Side chains at the interface of a minibinder and Scoloptoxin SSD552

The starting design is a minibinder of 84 residues in four helices: SFKEKFQKLYDALIDAINNPDEEEKMSFVALILFAFLRKHAPEKIFEKYRKIYKKFNQNGSDDVEKIKKDHKKELEALRKEVMK

Its target is Scoloptoxin SSD552: MNLLALLILNMVMMATEVASKTEIDYCKLGCAKPKMQHAVCANRDKELIENCPKDAKILSLDGMQHIILQLHNERREFVASGKKELLPPAARMGELYWDKELANLAEYSVRRCLISDPHCYTTPTLRNPGRSANIYKFEKTEVKFEDLVSSRVVNWLDTATECTAEIAANFPEDIPGHVDFFGRAITDSNNQVGCAASEWVKESNKYFLLVCLYTNDVQTGKRLYKFGRPASRCLSGSSNLYKNLCSTAENYKIADAVQVHRRLSDFSFFYKNGTGYNAPEGSLWQLVM

Folding the sequences together gives this model.
Amino acid sequence: MNLLALLILNMVMMATEVASKTEIDYCKLGCAKPKMQHAVCANRDKELIENCPKDAKILSLDGMQHIILQLHNERREFVASGKKELLPPAARMGELYWDKELANLAEYSVRRCLISDPHCYTTPTLRNPGRSANIYKFEKTEVKFEDLVSSRVVNWLDTATECTAEIAANFPEDIPGHVDFFGRAITDSNNQVGCAASEWVKESNKYFLLVCLYTNDVQTGKRLYKFGRPASRCLSGSSNLYKNLCSTAENYKIADAVQVHRRLSDFSFFYKNGTGYNAPEGSLWQLVM
Amino acid sequence: SFKEKFQKLYDALIDAINNPDEEEKMSFVALILFAFLRKHAPEKIFEKYRKIYKKFNQNGSDDVEKIKKDHKKELEALRKEVMK
């Protein structure tokens, strides 16, 4: 490698570092959906909004990142391995890692003291981050912070009981129960997460809010993950910690160039080629019924 | 009939295995056959397929063509037993 190439590589690395430290005006990015407002635009000063009780507090998750990641990645690997009953294995499920930008943006959501949030969290690289939120109302005066955080994440992951193979292949517009929580957690390209937490007291009751932002939201009509043998389509190799997940170096902006594939949301192709059922456009699933 | 439905699913799975660019289709059809046999097959038939199905889910770092060839052989043995 000649000296000019080394200098160019060094300048690219430095520019990347400077760009990551540049203050981003998220308000100018807009949202994927029309008429939606970016959370930063709605709260430029990053203050508790009027709905919050005056004693509301933003809680640090610094000691909790590993637990949030472990809970997600154990479930992502369980799905990827094909051990989740009646879900297919995942060929390109990424290992989830912490993203500071998403965590910083989640802080805007928890300053609302509400589970609902009408805003978007678009970043320069992420068009439509997904949001999961969970509130715990204390019934006792003491709960360990680690147990609070874990219980909120497990509550999201346990919506797995509502997920069928059809839902994983073609995520519905009319979402059964709360399966979108599980959906965001196991979307293969959702390899970035950032979370924030708050607590407050209202009418003598203490509340805890956890919000996590993910790379993408669930998308109606799309599969949650690429089906296939575990990690068989990882471009970056397998994770050191989770053999059935792609490494954290996996870049989902790069399409899998190894496989020519058909869209799985179009399972009518299987039906038309394989069955001759009395149903005009039925799937092979009708044989199970 | 059970045998007719099995044959349709078997044929769909073999077709997917024989097309080298249809791994997603193969994985999904293998799951449908799993669900079908779990619900409708004698237990001995389902348990034999369950073992084959677990091998479909092996980590994908090995020679894919050898794995597909071995699976086709095991599936044909199962088909013969089902149709007996």

Binder helix 2 supplies most of the interface. Its Phe28 lies against target Ala165, Ala169, Phe227, Phe267 and Trp285, while its Glu23 and Glu24 pair with target Arg229 and Arg223. Helices 1 and 2 together cover the target's hydrophobic Leu284 to Val288 stretch. Throughout, residues cited with numbers below 80 are the binder's, and the rest are the target's. All complexes here are modeled, and all binding outcomes are predictions drawn from them, not measurements.

1. Against the target, Ser27Tyr makes for a far better predicted binder. The small serine on helix 2 only grazes the target, whereas tyrosine rests against Pro88, Pro89, Phe227 and Gly228. The pose shifts, and the ring probably helps by filling space between two target loops. This variant becomes the working design.

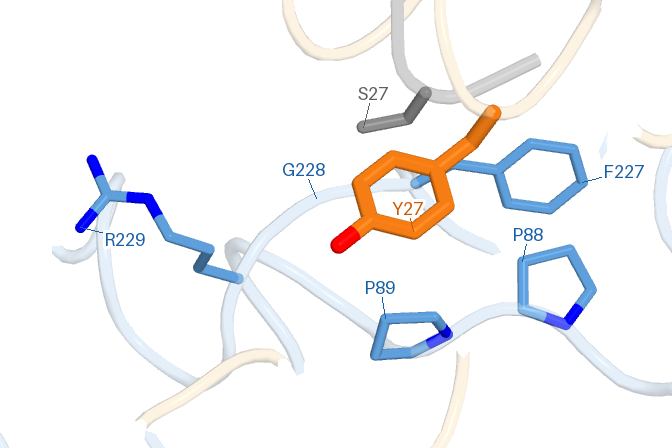
Ser27Tyr, with the old side chain in gray, the new in orange, and target Pro88, Pro89, Phe227, Gly228 and Arg229 in blue. Dashes in these pictures mark polar contacts in a single prediction; some don't hold up in repeat predictions, and the text doesn't count them.

2. The predicted outcome of Leu9Val, Asp21Glu and Tyr27Ile is a large loss. Isoleucine keeps the target prolines but misses Phe227, and valine on helix 1 scarcely reaches Leu284 and Leu287. Loop position 21 has no stable contact either way. Thinner packing is a plausible cause, and the swaps are dropped.

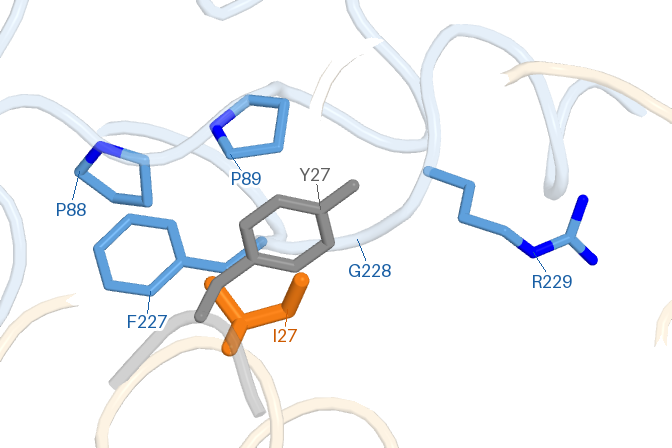
Tyr27Ile beside target Pro88, Pro89 and Phe227.

3. For Lys25Gln with Leu31Ala, the computed verdict is an improved binder. On helix 2, position 25 stays against target Phe267, while position 31 trades Ala165 for Pro88. The pose shifts, and binder Glu23 changes partner from Arg229 to Arg233. The smaller alanine may let the helix settle better, though neither swap is tested alone. Both are kept.

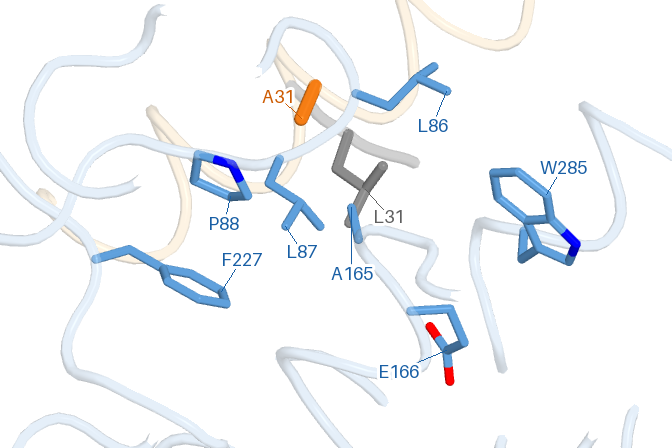
Leu31Ala among target Leu86, Leu87, Pro88 and Ala165.

4. If the binder takes on Phe28Ile and Gln58Glu, its engagement is expected to be severely impaired. Phe28 spans target Ala165, Ala169, Phe227 and Phe267, but isoleucine reaches only Arg223 and Phe227. Glu58 on helix 3 meets Lys83, which glutamine merely brushed. Losing the broad ring is the likelier cause, and neither swap is kept.

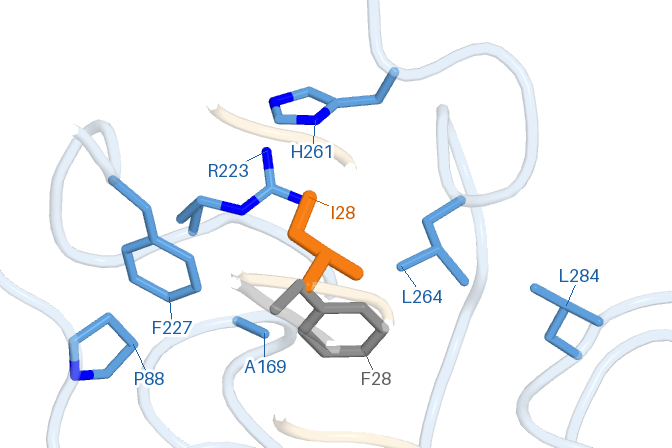
Phe28Ile near target Ala169, Arg223 and Phe227.

5. With Glu23Phe, Ala31Gln and Phe34Lys applied, predicted binding is greatly reduced. Beforehand, these helix 2 positions supply a salt bridge to target Arg233, contact with Pro88, and contact with Glu85 and Leu86, respectively. The variant cannot be placed reliably on the target, so there are no new contacts to explain the loss. It is set aside.

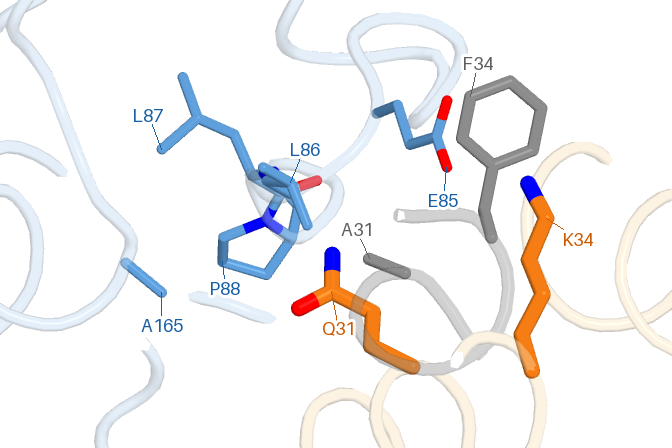
Ala31Gln and Phe34Lys with target Glu85, Leu86 and Pro88.

6. With Gln25Lys, Gly60Thr and His71Phe, the modeled interface is likely better than the working design's. Threonine gives a binder loop a contact with target Pro230 that glycine lacked, and binder Asn57 gains hydrogen bonds to the backbone of Gly82 and Leu87. The restored Lys25 leaves Phe267 and just skims Asp266, while position 71 on helix 4 still has no lasting contact. The credit cannot be divided, and all three are carried forward.

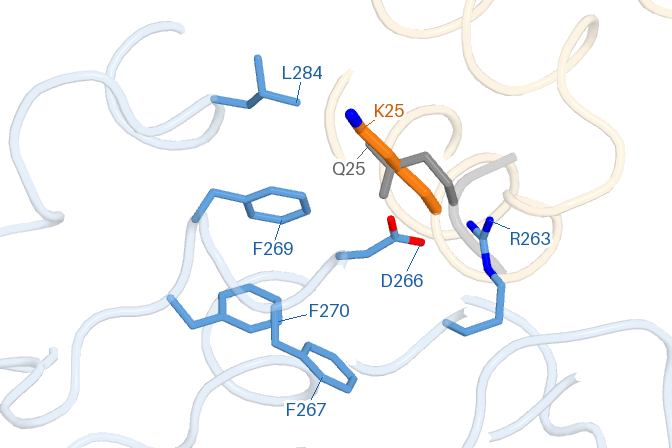
Gln25Lys near target Asp266, Phe267 and Phe270.

7. Leu9Phe, Ala12Leu and Val64Ala make for an essentially unchanged binder in the prediction. The larger helix 1 residues meet the same target leucines as before, while position 64 on helix 4 lets go of Arg229. Extra bulk appears to fit without evident benefit, and the working design stands.

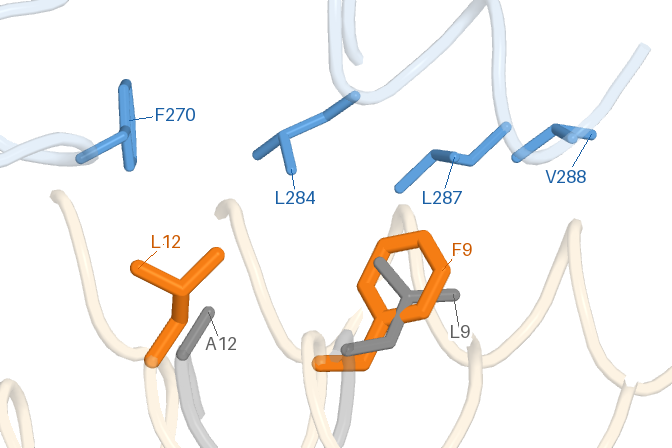
Leu9Phe and Ala12Leu beside target Leu284 and Leu287.

8. The computed outcome of Ala35Glu, His40Asn and Asn59Ser is little change. On helix 2, position 35 moves from target Trp285 and Val288 to Leu86, and position 40 loses its hydrogen bond to the Val288 backbone. Loop position 59 remains marginal. New contacts, such as binder Lys8 with target Met289, may compensate. The swaps are not kept.

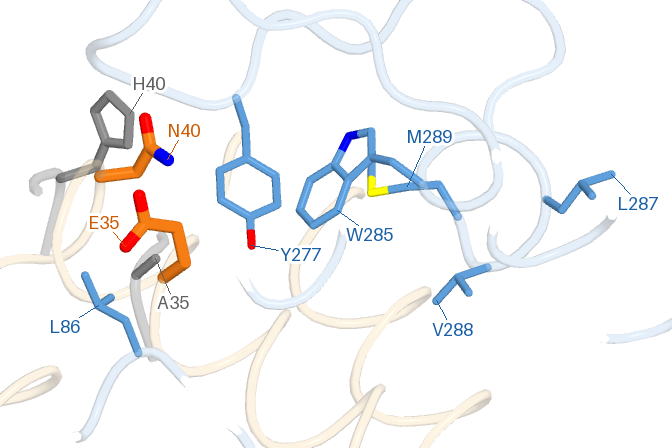
Ala35Glu and His40Asn with target Leu86, Trp285 and Val288.

9. For His40Arg with Tyr53Arg, the predicted verdict is a roughly equivalent binder. Position 40 moves its hydrogen bond from the backbone of target Val288 to that of Met289. On helix 3, Arg53 gives up tyrosine's packing against Glu85 but bonds to the backbone of both Glu85 and Leu87. One donor seems to substitute for another, and the working design stays.

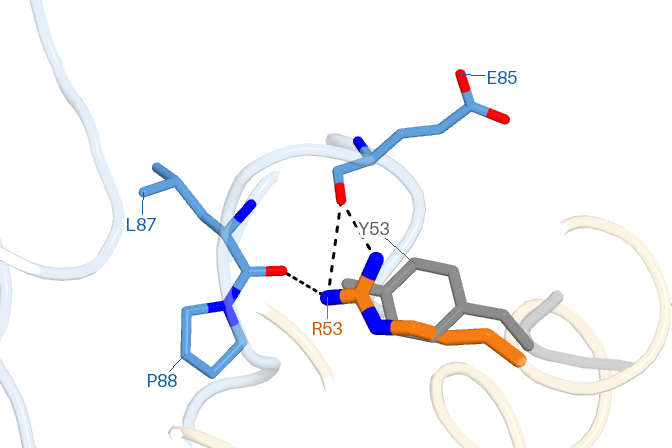
Tyr53Arg beside target Glu85, Leu87 and Pro88.

10. If the binder takes on Glu23His, Phe36Tyr and Gln58Phe, its engagement is expected to be impaired. His23 forfeits the salt bridge to target Arg233, and Tyr36 on helix 2 slips off Val288. Position 58 still lies against Gly82 and Lys83. Either the lost charge pair or the lost hydrophobic contact could be responsible, and the set is dropped.

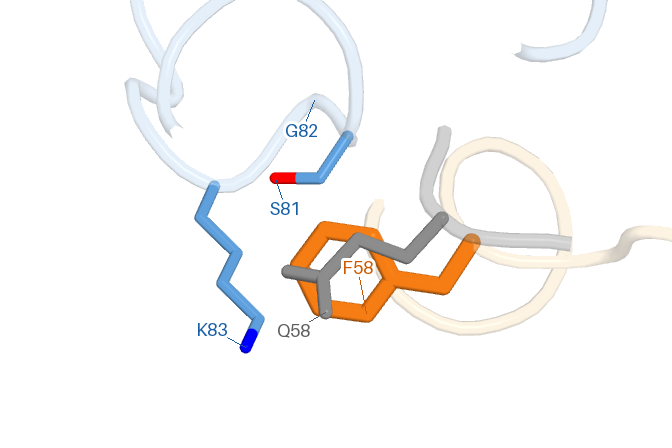
Gln58Phe beside target Ser81, Gly82 and Lys83.

11. With Ala12Phe and Asp21Tyr applied, predicted binding is about maintained. Phe12 touches target Leu284 as alanine did. Position 21 loses a backbone hydrogen bond to Arg263 and only brushes Arg262, suggesting that this bond is dispensable. Neither swap is adopted.

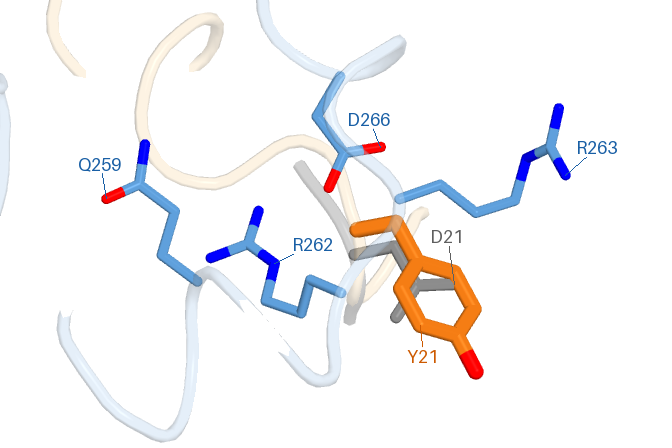
Asp21Tyr near target Arg262, Arg263 and Asp266.

12. With Glu22Trp, Glu24Ile and Tyr53Phe, the modeled interface is likely far worse than the working design's. Glu24 forms salt bridges with target Arg223 and Lys226 and a hydrogen bond to the Phe227 backbone, all absent with isoleucine. Phe53 lacks a hydroxyl and loses the bond to the Glu85 backbone. Loop position 22 gains contact with Arg229, but the pose shifts and binder Phe28 leaves Ala165 and Ala169. Removing an acid from a basic site is a likely contributor, and the variant is discarded.

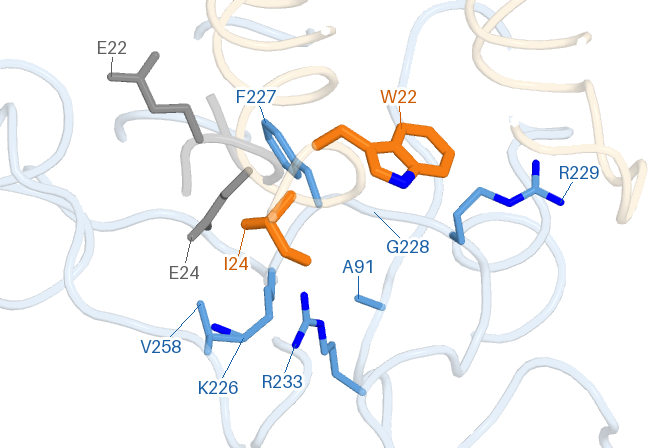
Glu24Ile and Glu22Trp with target Lys226, Phe227, Arg229 and Arg233.

13. Glu22Ala, Lys25Glu and Ala30Ser make for much the same predicted binder. Positions 22 and 30 have no stable target contact before or after. Glu25 lies against target Phe267 and Phe270, where lysine only skimmed Asp266, so the sign of this charge seems unimportant. The working design is unchanged.

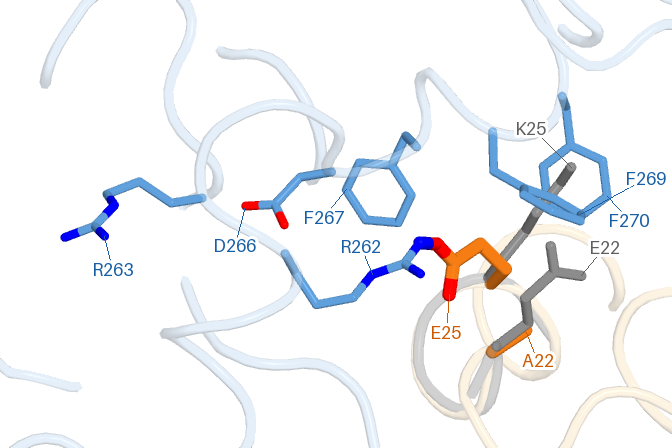
Lys25Glu and Glu22Ala near target Asp266, Phe267 and Phe270.

14. The expected outcome of Lys25Arg, Phe36Ile and His40Arg is no appreciable change. Arg25 reaches target Phe270, and Ile36 keeps Val288 while adding Leu287. Arg40 loses histidine's hydrogen bond to the Val288 backbone. These gains and losses may cancel, and nothing is carried forward.

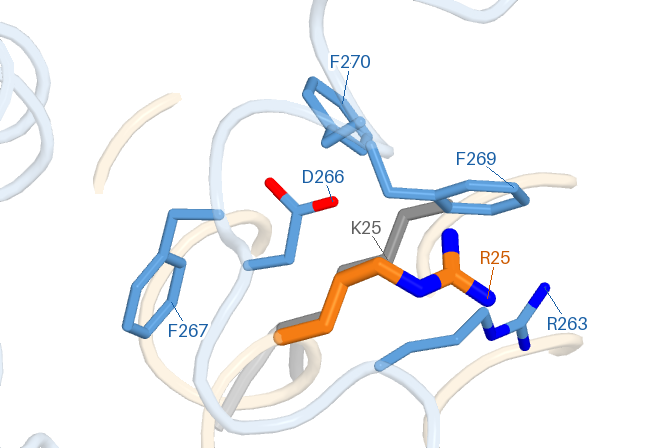
Lys25Arg near target Asp266, Phe267 and Phe270.

15. For Asp21Tyr with Asn57Ile, the computed verdict is an impaired binder. Ile57 on helix 3 keeps target Pro89 but loses the hydrogen bonds to Gly82 and Leu87, and binder Tyr53 comes away from Glu85. Asp21Tyr again gives up Arg263, which was tolerated in round 11. Suspicion therefore falls on placing a branched, nonpolar side chain beside polar target backbone. Both swaps are dropped.

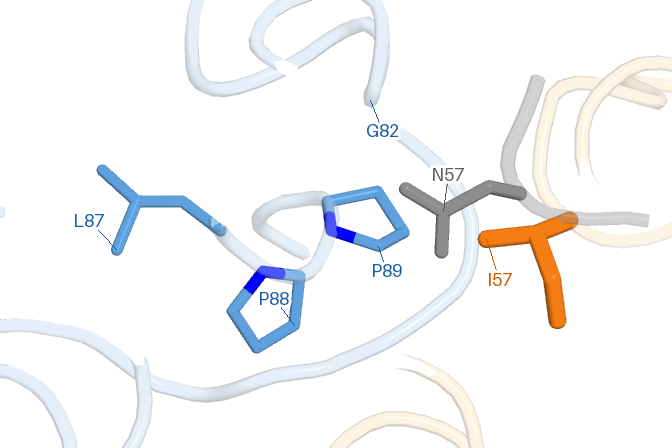
Asn57Ile beside target Gly82, Leu87 and Pro89.

16. If the binder takes on Glu22Val and Asn57Gln, its engagement is predicted to be largely preserved. Position 22 still has no steady partner. Gln57 keeps target Pro89 and loses the same two hydrogen bonds as isoleucine, so those bonds alone seem not to explain round 15. Staying polar, or leaving binder Tyr53 undisturbed, may matter more. The working design stands.

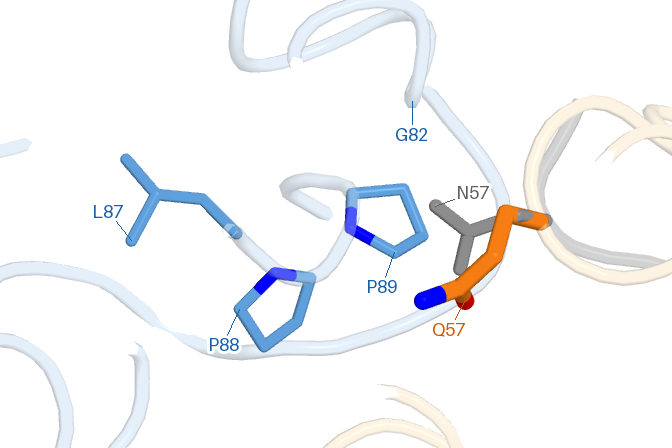
Asn57Gln beside target Gly82, Leu87 and Pro89.

17. With Leu9Val and Glu22Arg applied, computed binding is about maintained. Val9 keeps target Leu287 but loses Leu284, and the previously unengaged position 22 brings a positive charge near Arg263. The contacts do not explain this tolerance, but it points to Tyr27Ile as the likelier source of the loss in round 2. Neither swap is kept.

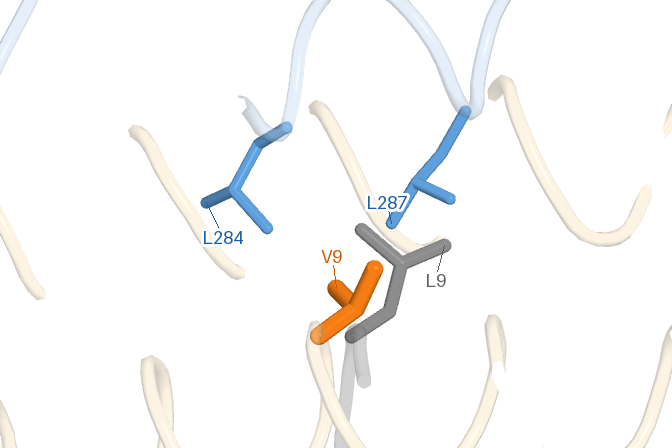
Leu9Val beside target Leu284 and Leu287.

The best design overall is the one from round 6: SFKEKFQKLYDALIDAINNPDEEEKMYFVAAILFAFLRKHAPEKIFEKYRKIYKKFNQNTSDDVEKIKKDFKKELEALRKEVMK

It differs from the start by Ser27Tyr, Leu31Ala, Gly60Thr and His71Phe, and is predicted to bind far better, with a confidently modeled interface.

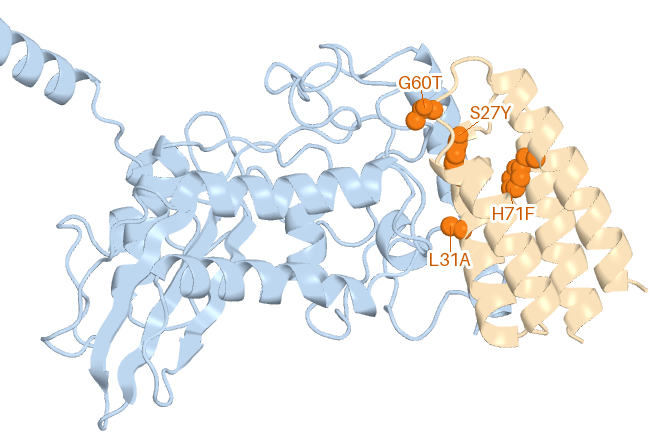
The final complex, with the target pale blue, the binder pale orange, and side chains that differ from the start as orange spheres.

The predictions favor a binder anchored by helix 2. They prefer tyrosine at position 27, between the target loops bearing Pro89 and Gly228, the only preference established by a lone swap. The grouped swaps suggest an aromatic ring at 28 against target Ala165, Ala169 and Phe227, a small residue at 31 beside Pro88, and acids at 23 and 24 facing Arg233, Arg223 and Lys226. Beyond that helix, they lean toward a hydrogen bond donor at 53, a polar residue at 57 and possibly threonine at 60.

Binder positions 9, 12 and 36 accept varied hydrophobic side chains along the target's Leu284 to Val288 stretch, and positions 22, 25 and 40 tolerate considerable change. The predictions disfavor variants that trade the rings at 27 or 28 for isoleucine, remove the acids at 23 or 24, or put isoleucine at 57.